Designing a minibinder against a viral A-type inclusion protein from Chitinophaga

Target sequence: MYKNIFRMLPVAALIALAACQGGAPAGNTAAIADSLKVDSLSADVMNIHDEAMAKMMVIRRLKTRMAEISDSLGHDTKVSNPYIAAEFRLDSANRAMENWMQGYDMHLENKTTAEKKAYLESEKKKIEEVKTFMLETIDQAKKLLKEE

Starting binder sequence: EFKKLFEELSEFVSELTDSFKLESTEKRKNIYFFFLVDKKMNVLLYLYLEPLKGGKFKLEADYLEGAEKLSDEEKKEIVKKAKELAEKYVKEIQ

Computed backbone of the complex, before any changes:
């Protein structure tokens, strides 16, 4: 996980505001629309990421709890198997977010607007899937532990 | 060594079925875990391999809820292959 990735988040919002002031010539309407879409997609990706990251501490806590229970019950019994499987899935959800963050390109240097748009649409879909996986995994783990 | 075991077993599973895949995690207390999962990462089959002294090993398979999606033949083939690969690679670890 790279802390430095998140220091660049505010820049995309400023670009969107400048485009909304109507200072651009009428002949550049398509270019402005594409630029606004890129800014909107970048903000969407980061909002989804931030919502999902709020759940990382919950995932780590649940993972630790599953490990504690399975260690107490022993590794070769059918009683411990659901907790070992839950720990694996929680770890997988944690790694899915870490892997997405490692691959996400915040800067998109030397990319056309069309290339940026395509990239951000793809990454938005990926981070939505990661968030869904994280939330489903948390729900299943809480159900196993009879928490709410 | 165990990376190679995982890679070969995972390749075997991918040739056997399109519906499931093999995953692994970090070993715990000298025991290696492999998980057969569906597309939603639900664990169907749980394998654990414990290397023992003298190049021997203990291999156990436990089936979880949803394992009925695997045919008896698929279950047998996966466990048989896991045993073969453990025999091949466990001596190199010890």
């Amino acid at each position: 996980m790279y802390k430095n990735i998140f220091r660049m988040l505010p820049v995309a919002a400023l670009i969107a505001l400048a485009a909304c002031q109507g200072g651009a010539p009428a002949g550049n309407t398509a270019a402005i629309a594409d630029s606004l879409k890129v800014d909107s997609l970048s903000a969407d990706v980061m909002n989804i990421h931030d919502e999902a990251m709020a759940k990382m501490m919950v995932i780590r806590r649940l993972k630790t709890r599953m490990a504690e229970i399975s260690d107490s019950l022993g590794h070769d019994t059918k009683v411990s198997n659901p907790y070992i499987a839950a720990e694996f899935r929680l770890d997988s959800a944690n790694r899915a977010m870490e892997n997405w963050m490692q691959g996400y390109d915040m800067h998109l240097e030397n990319k056309t607007t069309a290339e940026k748009k395509a990239y951000l649409e793809s990454e938005k879909k990926k981070i939505e899937e990661v968030k869904t996986f994280m939330l489903e995994t948390i729900d299943q783990a809480k159900k196993l532990l009879k928490e709410e | 060594e165990f990376k190679k075991l995982f890679e070969e077993l995972s390749e075997f599973v991918s040739e056997l079925t399109d519906s499931f895949k093999l995953e692994s995690t970090e070993k715990r207390k000298n025991i290696y875990f492999f998980f057969l999962v569906d597309k939603k990462m639900n664990v169907l089959l749980y394998l654990y391999l414990e290397p023992l002294k003298g190049g021997k090993f203990k291999l156990e398979a436990d089936y979880l809820e949803g394992a009925e999606k695997l045919s008896d033949e698929e279950k047998k083939e996966i466990v048989k292959k896991a045993k073969e690969l453990a025999e091949k690679y466990v001596k190199e670890i010890q």

All structures here are models, and the effects on binding are estimates that no experiment has tested.

1. What does F35->M + V43->H do to the starting binder, our first reference? Prediction: The pair is predicted to be roughly neutral, and the reference stays. Binder F35, in strand 3, lies against target I84 and F88, while binder V43, in a loop, meets target A85 and F88. The candidate cannot be placed reliably on the target, so it is uncertain whether methionine and histidine preserve these hydrophobic contacts.

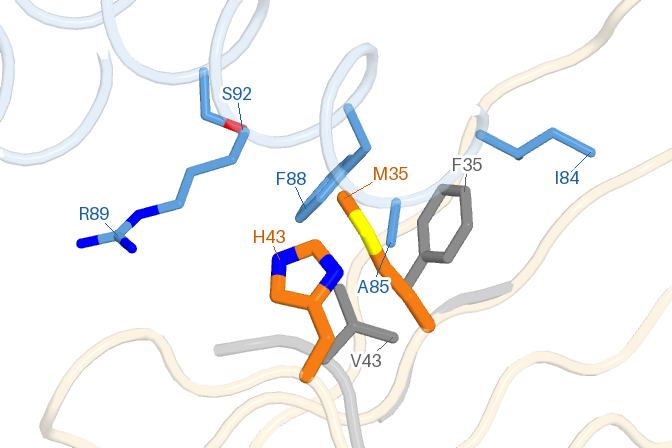
F35->M + V43->H overlaid on the earlier pose near target I84, A85 and F88, with old side chains gray, new ones orange and target residues blue. Here and below, any dashes link polar atoms that lie close in one sampled model; the text counts only contacts that most of the models share.

2. How does R28->Y + F35->W fare? Prediction: It is predicted to be deleterious and is dropped. In the reference, R28 in binder strand 2 hydrogen-bonds to target S70 and forms salt bridges with target D71 and E87. Tyrosine lacks the charge for those bridges, and tryptophan adds bulk at position 35. Either could matter, but the candidate's binding mode is unresolved.

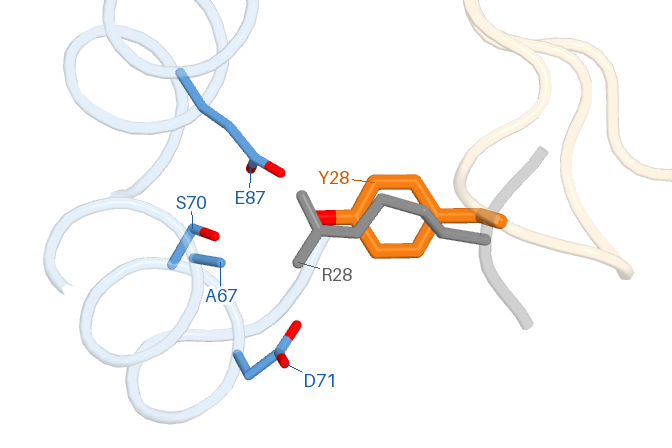
R28->Y overlaid on the earlier pose near target S70, D71 and E87.

3. What is the effect of F35->Q alone? Prediction: This mutation is predicted to destabilize the complex, so F35 stays. No dependable arrangement emerges, but a polar amide is probably a poor substitute for an aromatic ring against the nonpolar side chains of target I84 and F88.

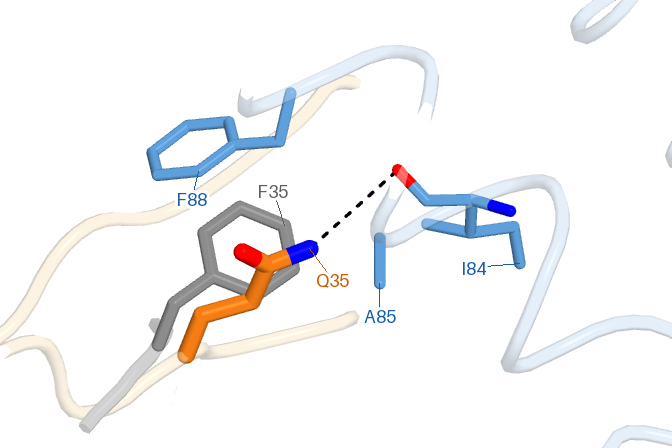
F35->Q beside target I84, A85 and F88.

4. What happens with E26->I in strand 2? Prediction: The change is predicted to be advantageous, and this candidate becomes the reference. It replaces a negative charge with a branched hydrophobic side chain that suits a strand. Neither residue touches the target consistently at this stage, so contacts do not explain the gain.

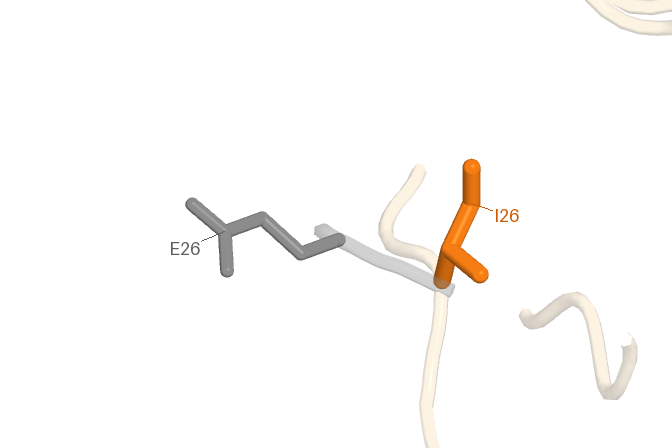
E26->I, with no target residue close enough to be drawn.

5. How does the complex respond to E23->D + E60->I? Prediction: The combination is predicted to be damaging and is set aside. Binder E23, in strand 1, rests against target F88, which the shorter aspartate may struggle to reach. Replacing binder E60, in a loop, removes a negative charge near target D76, which might seem helpful. The model cannot settle this candidate's position, and the two effects cannot be separated.

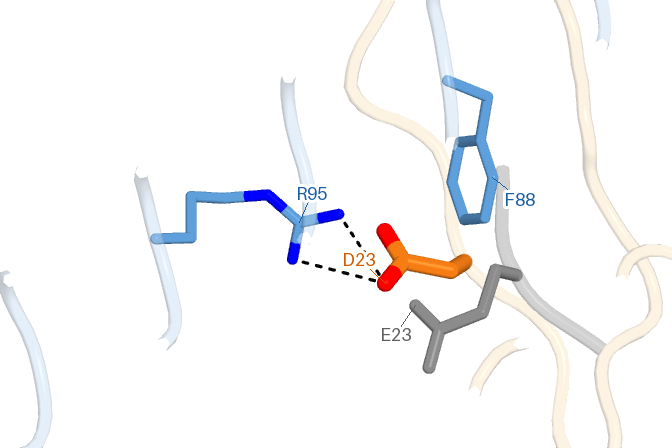
E23->D near target F88 and R95.

6. What does F33->Q do in strand 3? Prediction: It is predicted to be beneficial, giving a new reference. The phenylalanine lies against target H75 and I84, whereas glutamine only grazes I84. Elsewhere, the backbone of binder K40 gains a hydrogen bond to target R89, binder N42 gains one to target Q140, and binder Y48 trades target H75 for T77. Binder V37 leaves target F88, and binder K58 loses its salt bridge to target D76. The benefit may come from this rearrangement more than from the glutamine's own contact.

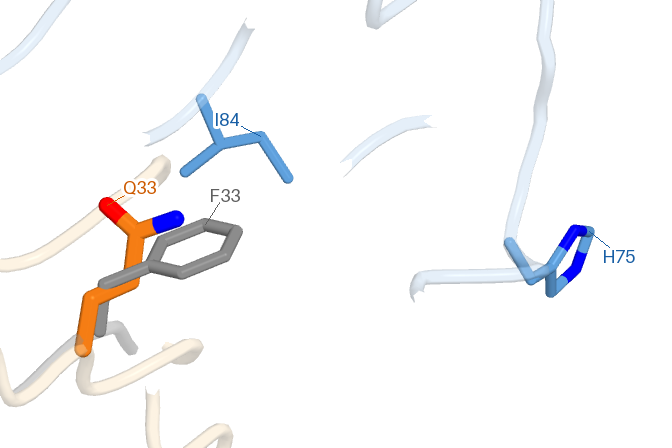
F33->Q beside target H75 and I84.

7. What about F35->W + L64->V? Prediction: A large destabilization of the complex is predicted, and neither mutation is kept. Binder W35 retains target I84 and F88 and also reaches A85. However, shortening the binder's loop residue L64 removes its contact with target N81. Binder Y46 also leaves target I84, and binder K27 loses a salt bridge to target D71, although binder M41 and Y48 gain contacts. The larger ring may displace its neighbors, or the leucine may be missed.

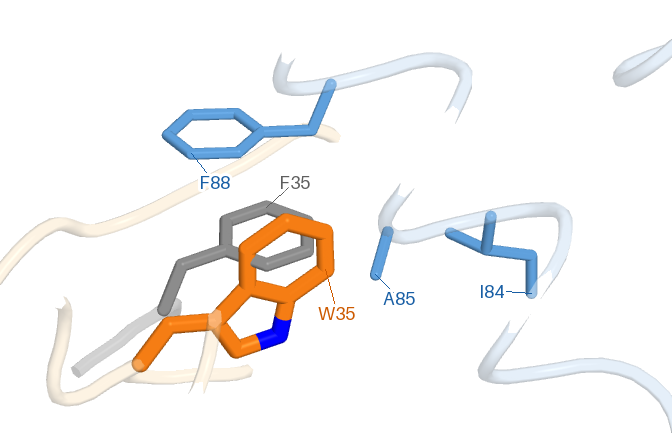
F35->W beside target I84, A85 and F88.

8. How does Q33->M compare with the reference? Prediction: Methionine is predicted to be deleterious, so Q33 remains. Binder M33 makes fuller contact with target I84, and binder K27 gains interactions with target S70 and E87. Yet hydrogen bonds disappear between binder N42 and target Q140, and between binder D62 and target T77. As with the original phenylalanine, more hydrophobic contact here does not by itself improve predicted binding.

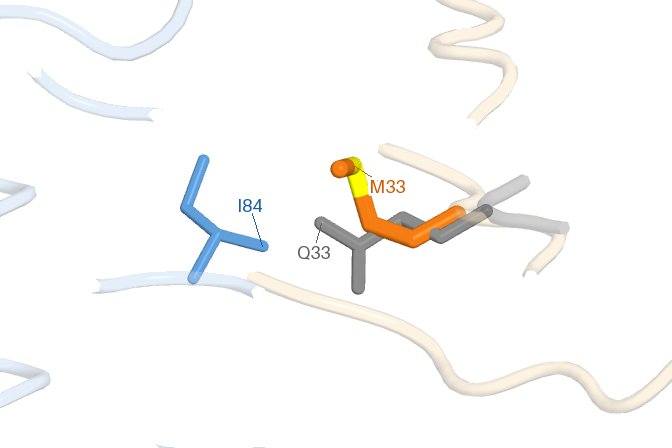
Q33->M beside target I84.

9. What follows from E23->F + F35->Y + D62->Q? Prediction: Together they are predicted to stabilize the complex, and all three enter the reference. Binder F23 offers target F88 an aromatic partner in place of an acid, while binder Y35 keeps F88 but lets go of I84. In a binder loop, Q62 retains target N81 but gives up the aspartate's contacts with T77 and K78. Binder V37 returns to target F88, and binder K27 forms a salt bridge with target E87. Better hydrophobic cover for F88 is a plausible reason, but no mutation is tested separately.

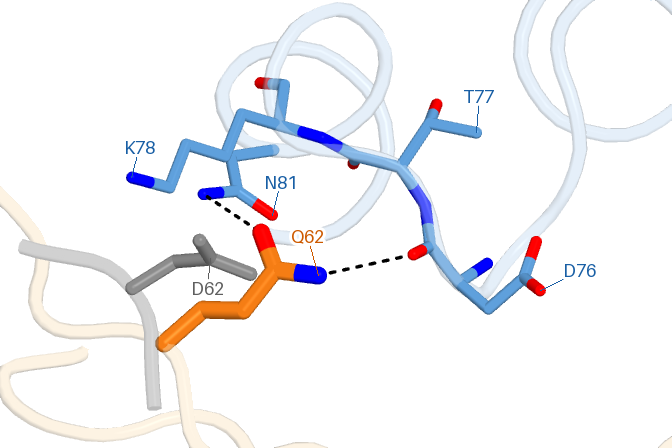
D62->Q near target D76, T77, K78 and N81.

10. How does Y35->K + V37->G + N42->W turn out? Prediction: The set is predicted to be severely damaging and is discarded. In the reference, binder Y35 and V37 cover target F88, and binder N42 hydrogen-bonds to target R89. Lysine brings charge to a nonpolar patch, glycine removes a side chain and may loosen strand 3, and tryptophan replaces a small polar group. These explanations are tentative, since the candidate finds no reliable placement.

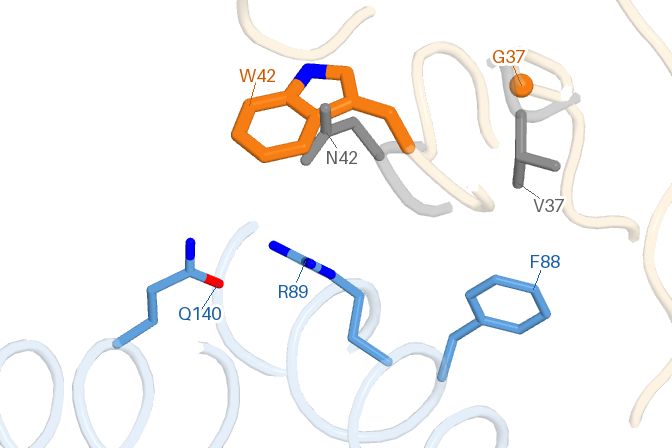
V37->G and N42->W overlaid on the earlier pose near target F88, R89 and Q140.

11. What is the result of Q33->Y + Y48->P? Prediction: This pair is predicted to be advantageous and is carried forward. Binder Q33 only brushes target H75, whereas Y33 lies against target I84. In binder strand 4, proline meets target T77, where the tyrosine had met H75 and D76. The binder repositions, and its R28 takes over from K27 in the salt bridge to target E87. The gain may reflect this new seating and cannot be assigned to either mutation.

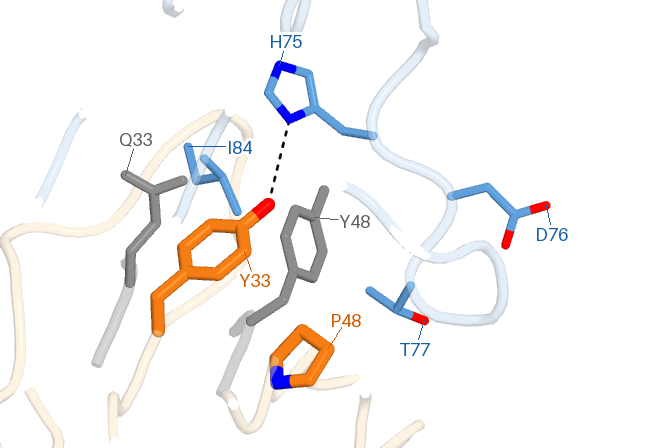
Q33->Y + Y48->P near target H75, D76, T77 and I84.

12. What does I31->V + Y35->F do within strand 3? Prediction: These mutations are predicted to stabilize the complex, and the reference is updated. The smaller binder V31 keeps target T77 but releases H75. Restored binder F35 reaches target I84 as well as A85 and F88. Binder I26, introduced earlier, now nestles against target I84, E87 and F88, while binder T25 and K29 lose contacts. A closer hydrophobic fit along this target helix may explain the joint effect.

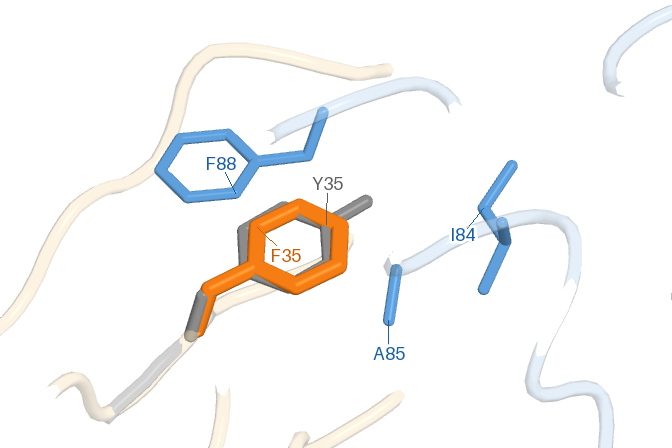
Y35->F beside target I84, A85 and F88.

13. What happens with V31->I + F35->A? Prediction: The outcome is predicted to be strongly deleterious, leaving the reference unchanged. The modeled orientation is unreliable, but alanine is too small to replace the ring against target I84, A85 and F88. That loss is the likelier cause, since earlier references accommodate I31, though this candidate does not isolate it.

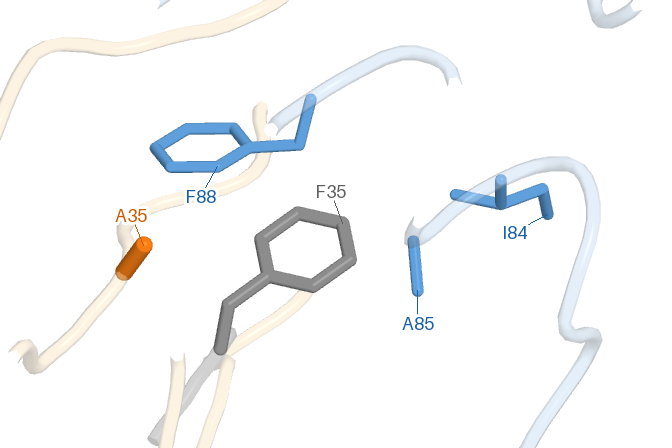
F35->A beside target I84, A85 and F88.

14. How does the loop mutation M41->Y fare? Prediction: It is predicted to be damaging, and M41 is retained. Both binder side chains contact target F88 and F133, and tyrosine additionally reaches target S92. The contacts alone do not explain the decline; flexible methionine may fit between the target's rings more comfortably than a rigid aromatic group.

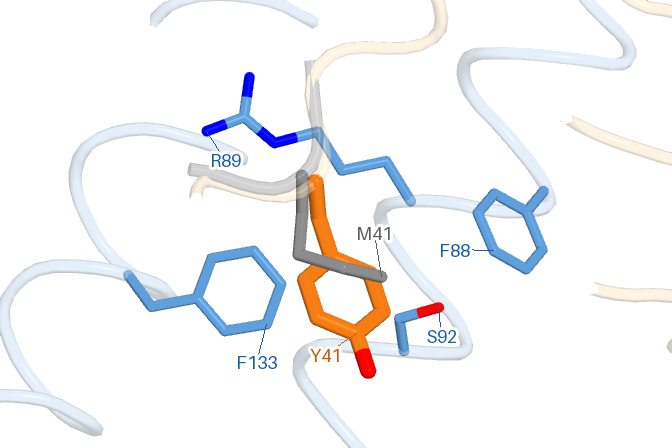
M41->Y near target F88, R89, S92 and F133.

15. What is the effect of R28->K? Prediction: Lysine is predicted to destabilize the complex and is not adopted. Like arginine, binder K28 touches target H75 and forms a salt bridge with E87, and it adds one with D71. However, binder I26 loses contact with target E87. Charge alone therefore seems insufficient, and arginine's broad, flat end may suit this site better.

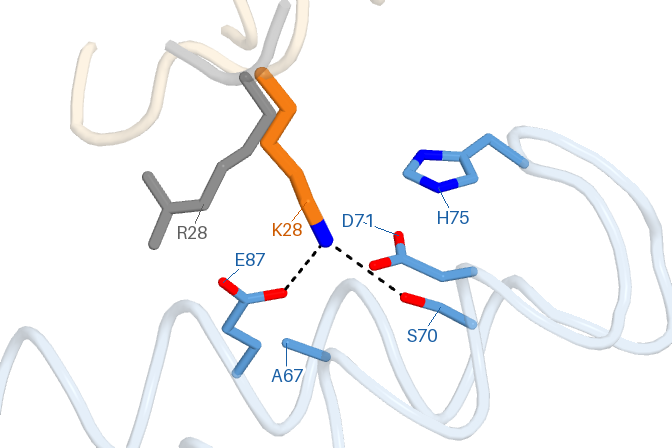
R28->K near target D71, H75 and E87, with the earlier binder overlaid on the new pose.

16. What does I26->K + R28->H + E60->R do? Prediction: The combination is predicted to be highly deleterious and is rejected. Binder K26 loses the isoleucine's contacts with target I84, E87 and F88. Binder H28 only skims target D71 and H75, giving up the E87 salt bridge, which binder K27 picks up. Binder R60 loses the glutamate's contact with target K78, possibly through charge repulsion. Binder V31 and Y33 also lose their hold on target T77 and H75, respectively. Any of these losses could contribute.

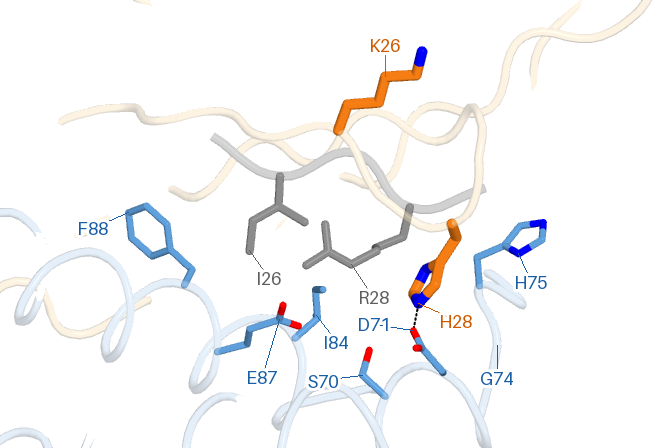
I26->K and R28->H near target D71, H75, I84, E87 and F88.

Candidate 12 is the best design overall, with a confidently modeled interface and far better predicted binding than the start. Its net mutations are E23->F + E26->I + I31->V + F33->Y + Y48->P + D62->Q.

Final binder sequence: EFKKLFEELSEFVSELTDSFKLFSTIKRKNVYYFFLVDKKMNVLLYLPLEPLKGGKFKLEAQYLEGAEKLSDEEKKEIVKKAKELAEKYVKEIQ

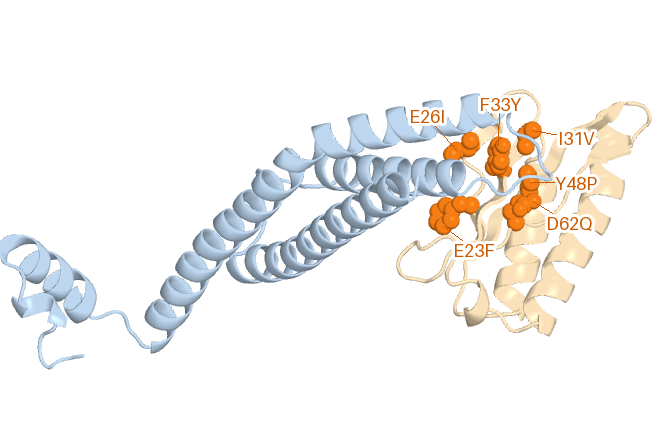
The final complex, with the target pale blue, the binder pale orange and side chains that differ from the start as orange spheres.

The predictions favor hydrophobic cover for the target helix bearing I84, A85 and F88. Binder F23, I26, F35, V37, M41 and V43 surround target F88, with M41 also reaching F133, while binder Y33 and Y46 meet target I84. Phenylalanine is the best-supported choice at binder position 35, and methionine is preferred to tyrosine at 41.

Around this patch, the models favor polar partners. Binder R28 pairs with target E87, K40 with target E136, and N42 with target R89 and Q140. Along the target's loop, binder Y33 hydrogen-bonds to H75, compact V31 and P48 meet T77, and E60 lies against K78. Binder Q62 and Y46 hydrogen-bond to that loop's backbone.

The predictions argue against glutamine at binder position 35 and against replacing R28, even with lysine. Alanine, lysine or tryptophan at 35 and lysine at 26 also look unfavorable, although they appear only alongside other mutations. An added contact is not enough to justify a change, as the losses in predicted binding with M33, Y41 and K28 show.